Nanobody recognition of a VRR-NUC domain-containing protein

A surface that mixes charged and nonpolar groups poses two problems at once. Its hydrocarbon needs closely fitting cover, while its charges need either a partner or continued access to water. The site considered here, on a VRR-NUC domain-containing protein, is of this kind, with lysines, arginines and glutamates set among nonpolar residues on helices, strands and loops.

The target sequence is: MQRENDIERYLVKQMKDLGALCLKWTSPGTRGVPDRIVIYANHVYFVELKAPGKKPRADQVLMIEKIKDRGGEVFVISTKEEVKRFVDNLEDDREEADREYYDWIDERDQDEWFADEED

The starting nanobody is: QVQLQESGGGLVQAGGSLRLSCTASGRTDDIDDMGWFRQAPGKEREFVATVELESDEIDYADSVKGRFTISRDNAKNTVYLQMNSLKPEDTAVYYCAAIFFTEGAGITFILYWGQGTQVTVSS

Structure prediction before any mutation:
């Protein structure tokens, strides 16, 4: 049976291997903030960790809703398999950002090429 | 999907008691938790109490422990909040909530709200 600490250690290792920041989040005076802030490839993610079979408490549910209402991305992760899916999501977001950047460069170069066009 | 109807709010003197009720209708079989939140004027909504419907596991905010009791009537899809030893600080709109957990790339949830019922505690 996986424990929450085992899952957190696995997440931290996976983020280190990926080159992502994975920092504990504490907010004195505010209850229910997610456990971790993850920063990778122009994205910020919030991660709440739970032992398998455990669900967020109601105060955590409310805080997660407040974060999502303001555009935050929040993941509740309770297994190593879910960590692996989170890594996949981060890599997909990075690949999409890379594609958008190269498309922008290519589009810019095409516009200049067409603007210089001669008959 | 799920509709929640609260009742039982009102005006009460400090030290008094009120009992709130919330009845769920619609797709109620899949609700994981039901409970109560509150919002005082000019403040953010805050957690008060919940019960997990499958296990009867109950949780309270520290500020209400020992004074408030959540209970339920499974036959009527109804949860109750017995509020004793009320203080002026308990003045708020009280919202019933239902939480439905689902699975995706992790644990996700849907949070349903009632319309709210006013509780006013005079000194």
């Amino acid at each position: 049976m996986q424990r929450e600490n085992d899952i957190e250690r696995y997440l931290v290792k996976q983020m280190k291997d990926l080159g992502a920041l994975c920092l504990k989040w504490t907010s004195p005076g505010t209850r229910g903030v997610p456990d971790r802030i993850v920063i990778y490839a122009n994205h910020v993610y919030f991660v709440e960790l739970k032992a398998p079979g455990k669900k967020p408490r109601a105060d955590q549910v409310l805080m997660i809703e407040k974060i999502k209402d303001r555009g935050g991305e929040v993941f509740v992760i309770s297994t190593k398999e879910e960590v692996k899916r989170f890594v996949d999501n981060l890599e997909d977001d990075r690949e999409e950002a890379d594609r958008e950047y190269y498309d922008w460069i290519d589009e810019r170069d095409q516009d200049e090429w067409f603007a210089d066009e001669e008959d | 999907q799920v509709q929640l109807q609260e009742s039982g709010g009102g005006l009460v003197q400090a030290g008094g008691s009120l009992r709130l009720s919330c009845t769920a209708s619609g797709r109620t079989d899949d609700i994981d938790d039901m409970g109560w939140f509150r919002q005082a004027p000019g403040k953010e909504r805050e957690f008060v109490a919940t019960v997990e419907l499958e296990s009867d596991e109950i949780d309270y905010a520290d500020s209400v422990k020992g004074r408030f009791t959540i209970s339920r009537d499974n036959a009527k899809n109804t949860v109750y909040l017995q509020m004793n030893s009320l203080k002026p600080e308990d003045t708020a709109v009280y919202y019933c909530a239902a939480i439905f957990f689902t699975e995706g790339a992790g644990i996700t949830f849907i949070l349903y709200w009632g319309q709210g019922t006013q509780v006013t505690v005079s000194s």

Residues are numbered sequentially along each chain, without an antibody numbering scheme. All structures and outcomes here are computed, so each verdict rests on a modelled interface and none on an experiment.

At the outset, the nanobody's framework residues Phe37, Phe47 and Trp113 cover the target's Ala58, Asp59 and Leu62, while its Glu44 and Arg45 engage target Lys66. Binder Asp33 and Glu52 pair with target Lys55, and the third binding loop, CDR3, lies across the target's Pro56, Val61, Ile64 and Val76. Each variant applies one or more swaps to the incumbent, the best design up to that point.

The first variant combines p.Asp33Gln, p.Gly106Leu and p.Phe109Leu, which on this prediction would make binding much weaker. In the incumbent, Asp33 of CDR1 forms a salt bridge with target Lys55, and Phe109 of CDR3 rests against the target's helical Val61, Ile64 and Glu65. The swaps remove that charge and that ring, and add bulk at Gly106. No reliable complex emerges, so the responsibility cannot be divided.

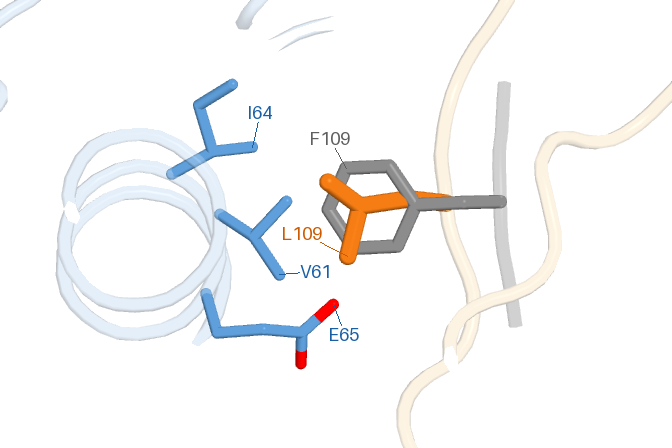
The p.Phe109Leu swap beside target Val61, Ile64 and Glu65, with the old side chain gray, the new one orange and target residues blue. The close-ups each come from a single predicted structure, whose polar contacts are dashed; the text counts only contacts that most of the models share.

In terms of predicted binding, p.Ile107Asn with p.Phe109Glu and p.Leu111Phe is a long step backward. Binder Ile107 had lain against target Val76, sharing a backbone hydrogen bond with it, while Leu111 only grazed the target. The variant has no dependable placement. Putting polar groups at 107 and 109 plausibly deprives nonpolar surface of cover, and binder Glu109 might also repel target Glu65.

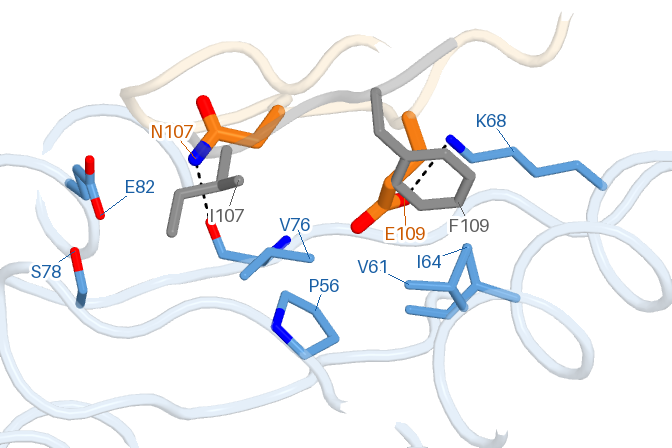
The p.Phe109Glu and p.Ile107Asn swaps with target Val61, Ile64 and Val76.

Judged against the incumbent, a variant carrying p.Asp32Ser, p.Phe101Arg and p.Ala105Leu has a looser modelled hold. In CDR3, Phe101 spans the target's Lys55, Pro56 and Val61, whereas Arg101 retains only Lys55, a residue of like charge. Binder Ile107 loses its grip on target Val76, and binder Asp62 its salt bridge to target Arg31. Ser32 stays marginal, and the new contact of Leu105 with target Arg85 apparently cannot compensate.

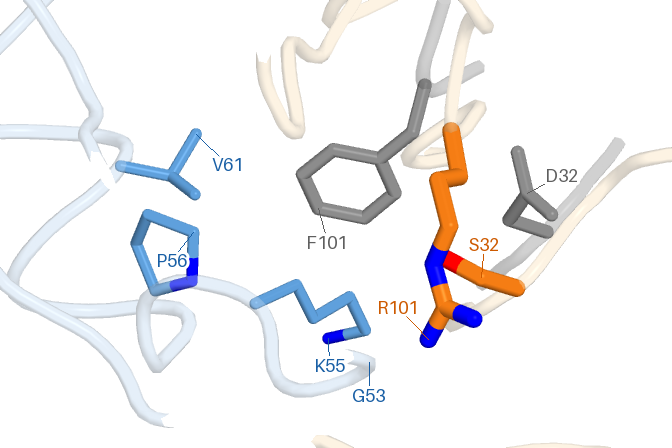
The p.Phe101Arg and p.Asp32Ser swaps with target Lys55, Pro56 and Val61.

Together, p.Glu52Trp, p.Phe101Glu and p.Ile107Trp are predicted to strongly disfavor complex formation. They remove a CDR2 salt bridge to target Lys55, place a charge where a ring covered target Pro56 and Val61, and put a bulky indole beside target Val76. Any of these could be costly, but the model settles on no trustworthy arrangement from which to tell.

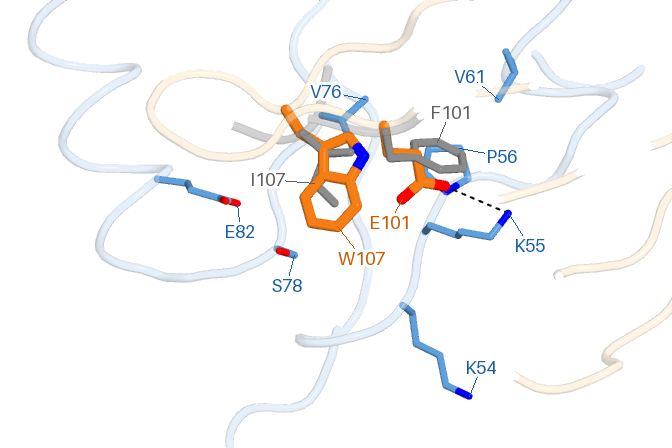
The p.Ile107Trp and p.Phe101Glu swaps with target Lys55, Pro56, Val61 and Val76.

Edited by p.Glu52Leu alone, the binder is expected to bind just as strongly. The salt bridge to target Lys55 disappears and Leu52 finds no lasting partner, although binder Ile107 now touches that lysine. This ion pair therefore seems dispensable, perhaps because binder Asp33 also pairs with Lys55. The incumbent stays.

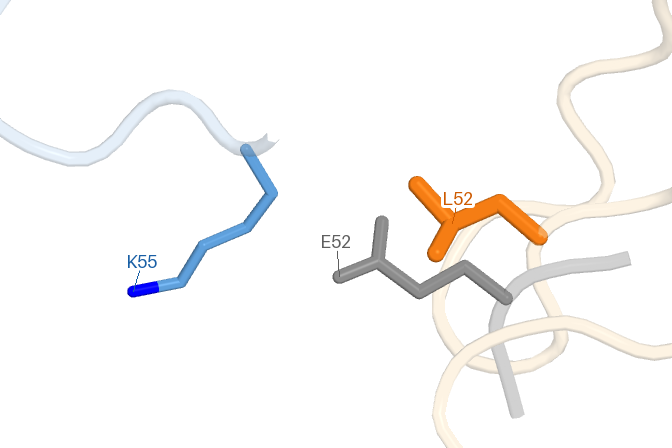
The p.Glu52Leu swap beside target Lys55.

Predicted affinity after p.Asp32Trp, p.Glu52Tyr and p.Ile107Met is reduced. Binder Trp32 leans on target Lys55, Tyr52 trades the salt bridge for contact with target Arg57, and Met107 touches target Val76 without the backbone hydrogen bond. The binder's Asp59 takes over target Arg31 from its Asp62 and also pairs with target Arg57, but approaches the target's own Asp59. That repulsion may contribute, though no single cause stands out.

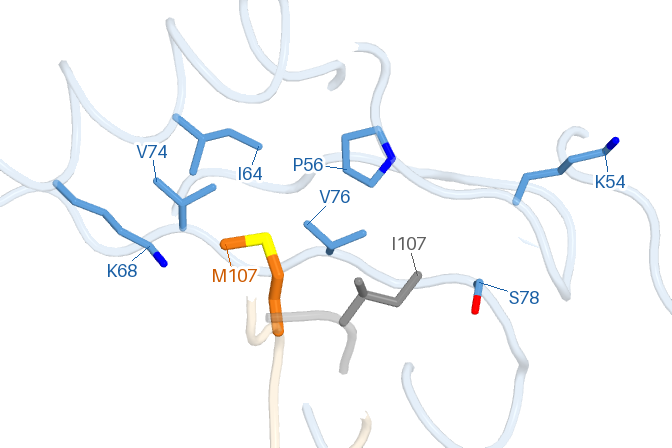
The p.Ile107Met swap with target Pro56, Ile64 and Val76.

On this prediction, p.Asp33Ile, p.Asp59Phe and p.Phe109Ile would make binding weaker. Binder Ile33 gives up the salt bridge to target Lys55 and merely brushes Pro56, while Phe59 in CDR2 engages nothing consistently. Ile109 still covers target Val61 and Ile64 but no longer reaches Glu65. Binder Ile107 gains contact with target Lys55, which seems too little to offset the losses.

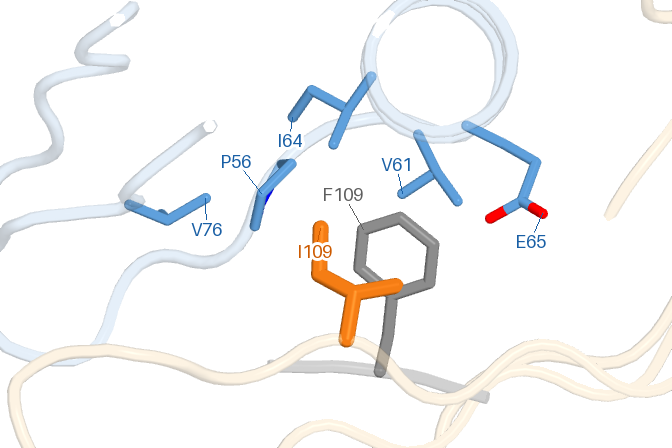
The p.Phe109Ile swap with target Val61, Ile64 and Glu65.

For modelled binding, p.Asp32Trp with p.Thr50Met and p.Ala105Met is neither a gain nor a loss. Binder Trp32 and Ile107 both meet target Lys55, and Met50 in CDR2 sits against target Ala58 as threonine did. Met105 extends from a marginal position in CDR3 to the target's Phe75, Arg85 and Asn89. The added contact brings no evident benefit, and the swaps are not kept.

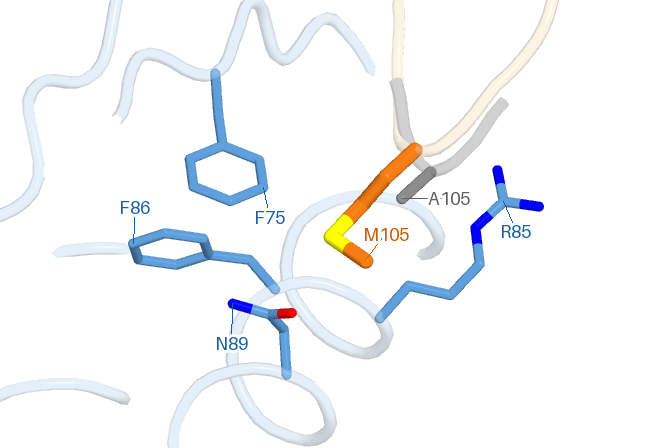
The p.Ala105Met swap with target Phe75, Arg85 and Asn89.

Compared with the incumbent, the p.Glu103Arg variant has a firmer predicted hold. Glu103 in CDR3 had no persistent partner, and Arg103 only skims Gly53 in a target loop. So small a contact does not explain the gain, particularly as the new positive charge lies near the target's Lys54 and Lys55. This variant becomes the incumbent.

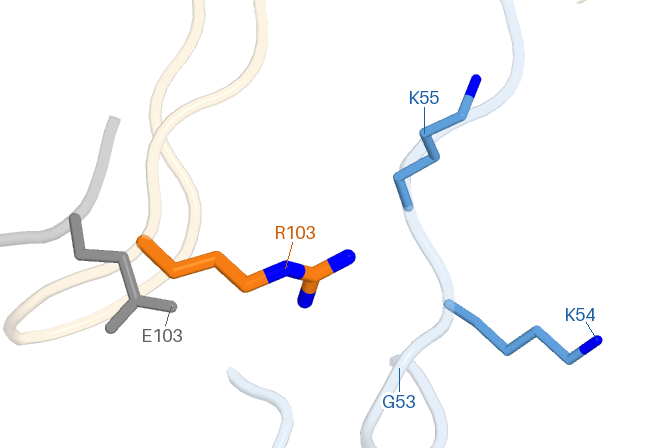
The p.Glu103Arg swap with target Gly53, Lys54 and Lys55.

The swap p.Ala105Glu likely leaves complex formation unaffected in the model. Where alanine hardly reached the target's Glu82 and Arg85, glutamate lies along Arg85. The charges are complementary, yet no salt bridge appears, and the incumbent is retained.

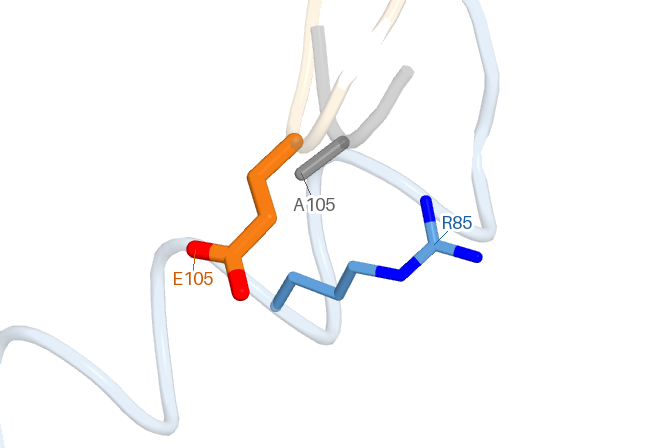
The p.Ala105Glu swap beside target Arg85.

With p.Phe109Met, the binder is expected to bind far less strongly. This one change is enough to leave the model without a credible complex. Methionine is nonpolar, but it is flexible and lacks the flat face that phenylalanine presents to target Val61, Ile64 and Glu65. The inference is that hydrophobicity alone does not suffice here, and that shape or rigidity matters.

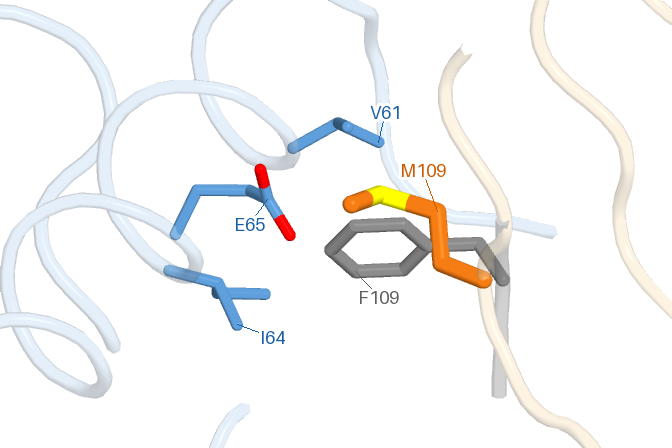
The p.Phe109Met swap, laid onto the incumbent's pose, with target Val61, Ile64 and Glu65.

Computed affinity after p.Phe100Thr, p.Ala105Glu and p.Ile107Leu is essentially unchanged. Binder position 100 stays out of contact, and Glu105 adds a hydrogen bond involving backbone with target Arg85. Leu107 keeps target Pro56 and Val76 and gains Lys55, but loses the backbone bond to Val76. Binder Arg103 also bonds to the backbone of target Lys54, and binder Leu111 meets target Val61. These exchanges may simply balance, and none is carried forward.

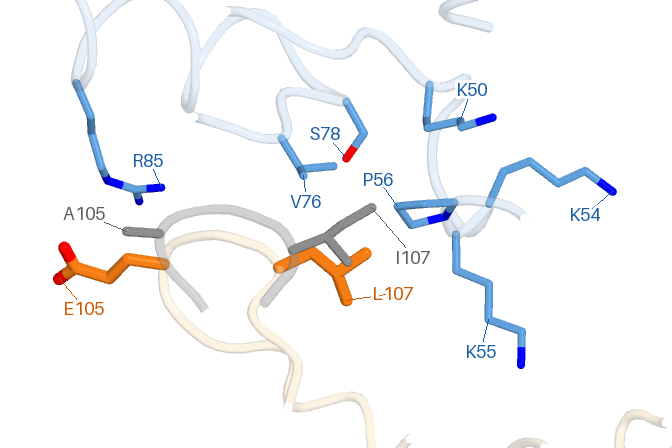
The p.Ile107Leu and p.Ala105Glu swaps with target Lys55, Pro56, Val76 and Arg85.

On this prediction, p.Asp30Glu, p.Ala105Glu and p.Gly106Phe would make binding stronger. Glycine in CDR3 scarcely met the target, whereas Phe106 nestles among its Phe75, Ile77, Glu82, Arg85 and Phe86, where strand and helix adjoin. Binder Glu105 bonds with target Arg85, although Ile107 loses its backbone bond to target Val76. Since Glu30 makes no stable contact and Glu105 alone was neutral, burial of the new ring is the likeliest explanation, though it is not tested separately. All three swaps enter the incumbent.

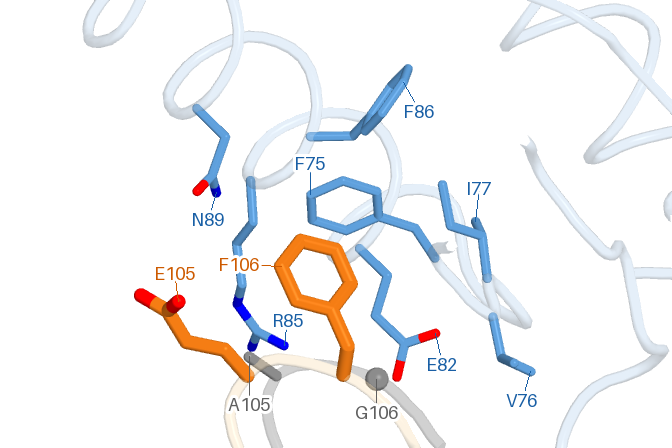
The p.Gly106Phe and p.Ala105Glu swaps with target Phe75, Ile77, Glu82, Arg85 and Phe86.

In terms of predicted binding, p.Phe101Met is a step backward. Methionine keeps the target's Lys55 and Pro56 but lets go of Val61, which arginine also failed to hold. A broad ring seems better able to span the distance from the target's loop to its helix.

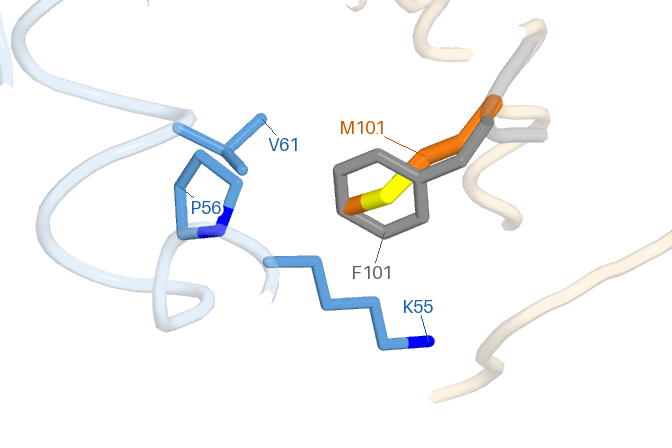
The p.Phe101Met swap with target Lys55, Pro56 and Val61.

Against the incumbent, the modelled hold of the p.Phe101Tyr variant is neither firmer nor looser. Tyrosine preserves the contacts with target Lys55, Pro56 and Val61 and adds a hydrogen bond to the Pro56 backbone, while binder Glu52 lies less closely against Lys55. The ring appears to do the work, with the new bond perhaps only replacing one to water. Phe101 stays.

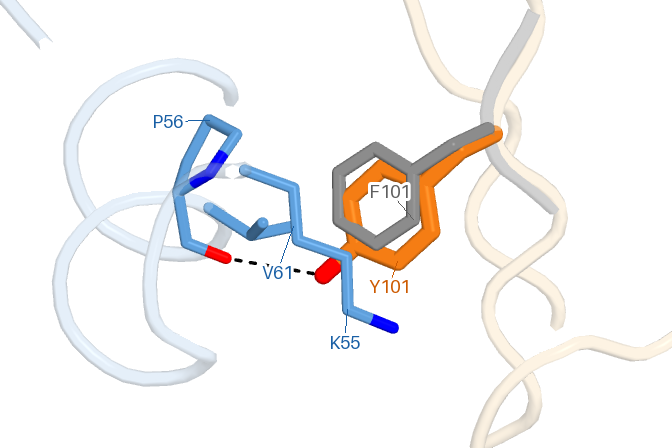
The p.Phe101Tyr swap with target Lys55, Pro56 and Val61.

The swap p.Arg103Gln is predicted to leave complex formation unaffected. Arginine's light contacts with target Gly53, Lys54 and Ser78 give way to a hydrogen bond from glutamine to target Glu82. A positive charge thus seems unnecessary, and the earlier gain may owe more to removing glutamate. Arg103 is retained.

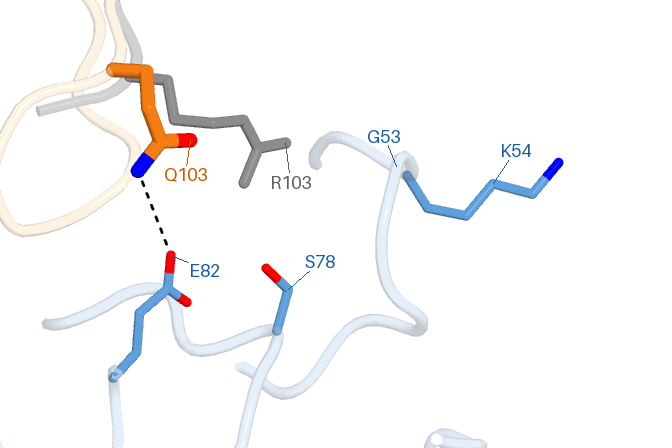
The p.Arg103Gln swap with target Gly53, Lys54, Ser78 and Glu82.

Given p.Asp32Asn, p.Glu52Asp and p.Phe109Pro, the binder is expected to bind about as strongly as the incumbent, which stays. Binder Asn32 grazes target Lys55, and Asp52 preserves the salt bridge to it. Pro109 covers target Val61 and Ile64, while Glu65 gains a hydrogen bond from binder Trp113; binder Ile107 slips off target Val76. An aromatic residue at 109 is therefore not obligatory in this setting. Proline's rigidity may help, as may the Phe106 that earlier variants at 109 lacked.

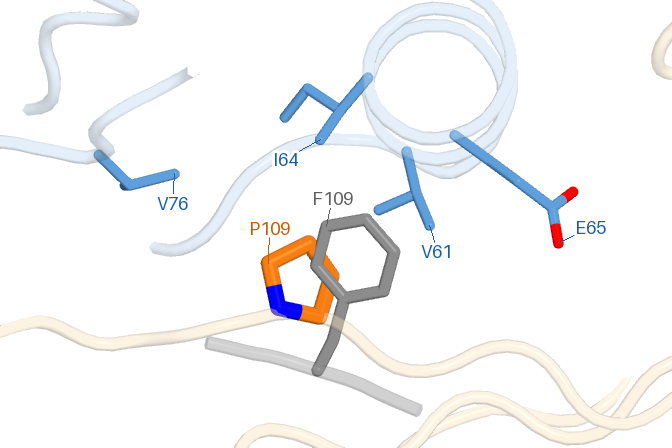
The p.Phe109Pro swap with target Val61, Ile64 and Glu65.

Predicted affinity after p.Thr50Val, p.Phe100Thr and p.Ile107Leu is improved. Binder Val50 meets target Ala58 as threonine did, with a methyl in place of the hydroxyl. Thr100 remains clear of the target, and Leu107 adds target Lys55 to the contact with Val76. The latter two swaps belonged to a neutral variant earlier, so the gain could come from valine's better match to alanine or from Leu107 now adjoining Phe106. All three are kept.

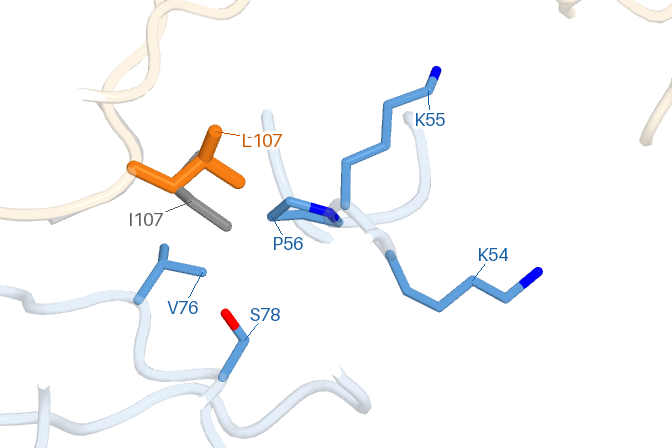
The p.Ile107Leu swap with target Lys55, Pro56 and Val76.

This variant is the best overall, and its predicted binding is far better than that of the starting nanobody. It carries p.Asp30Glu, p.Thr50Val, p.Phe100Thr, p.Glu103Arg, p.Ala105Glu, p.Gly106Phe and p.Ile107Leu, and its interface is modelled with confidence.

The final sequence is: QVQLQESGGGLVQAGGSLRLSCTASGRTDEIDDMGWFRQAPGKEREFVAVVELESDEIDYADSVKGRFTISRDNAKNTVYLQMNSLKPEDTAVYYCAAITFTRGEFLTFILYWGQGTQVTVSS

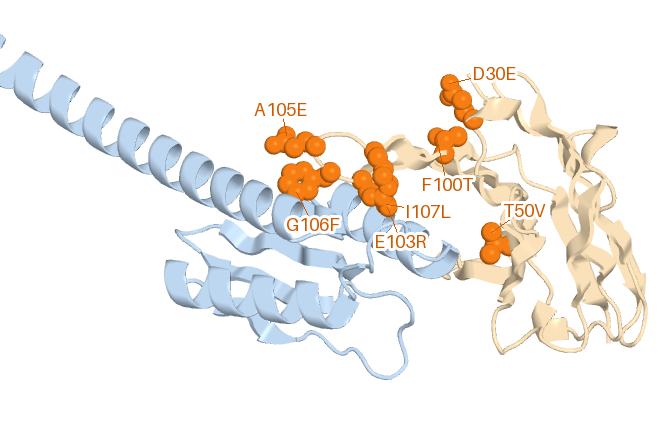
The whole final complex, with the target pale blue, the binder pale orange and the side chains that differ from the start as orange spheres.

For this target, the predictions favor shaped nonpolar contact from CDR3. Binder position 101 suits phenylalanine or tyrosine across the target's Lys55, Pro56 and Val61. Position 109 suits phenylalanine against target Val61, Ile64 and Glu65, with proline tolerated in one combination. The best designs put phenylalanine at 106, beside target Phe75, Ile77 and Phe86, and leucine or isoleucine at 107, over target Val76. Around this core, binder Val50 and the unaltered framework residues Phe37, Phe47 and Trp113 cover the target's Ala58 and Leu62.

Among polar positions, the models favor arginine or glutamine over glutamate at binder 103, and accept either alanine or glutamate at 105. Binder Asp33, paired with target Lys55, and Glu44, paired with target Lys66 and Arg70, are prudent to keep, though neither is tested alone; the charge at 52 appears optional. The clearest thing to avoid is methionine in place of the ring at 101 or 109. Charged residues at those positions, and asparagine, tryptophan or methionine at 107, occur only in combinations predicted to bind more weakly and also warrant caution.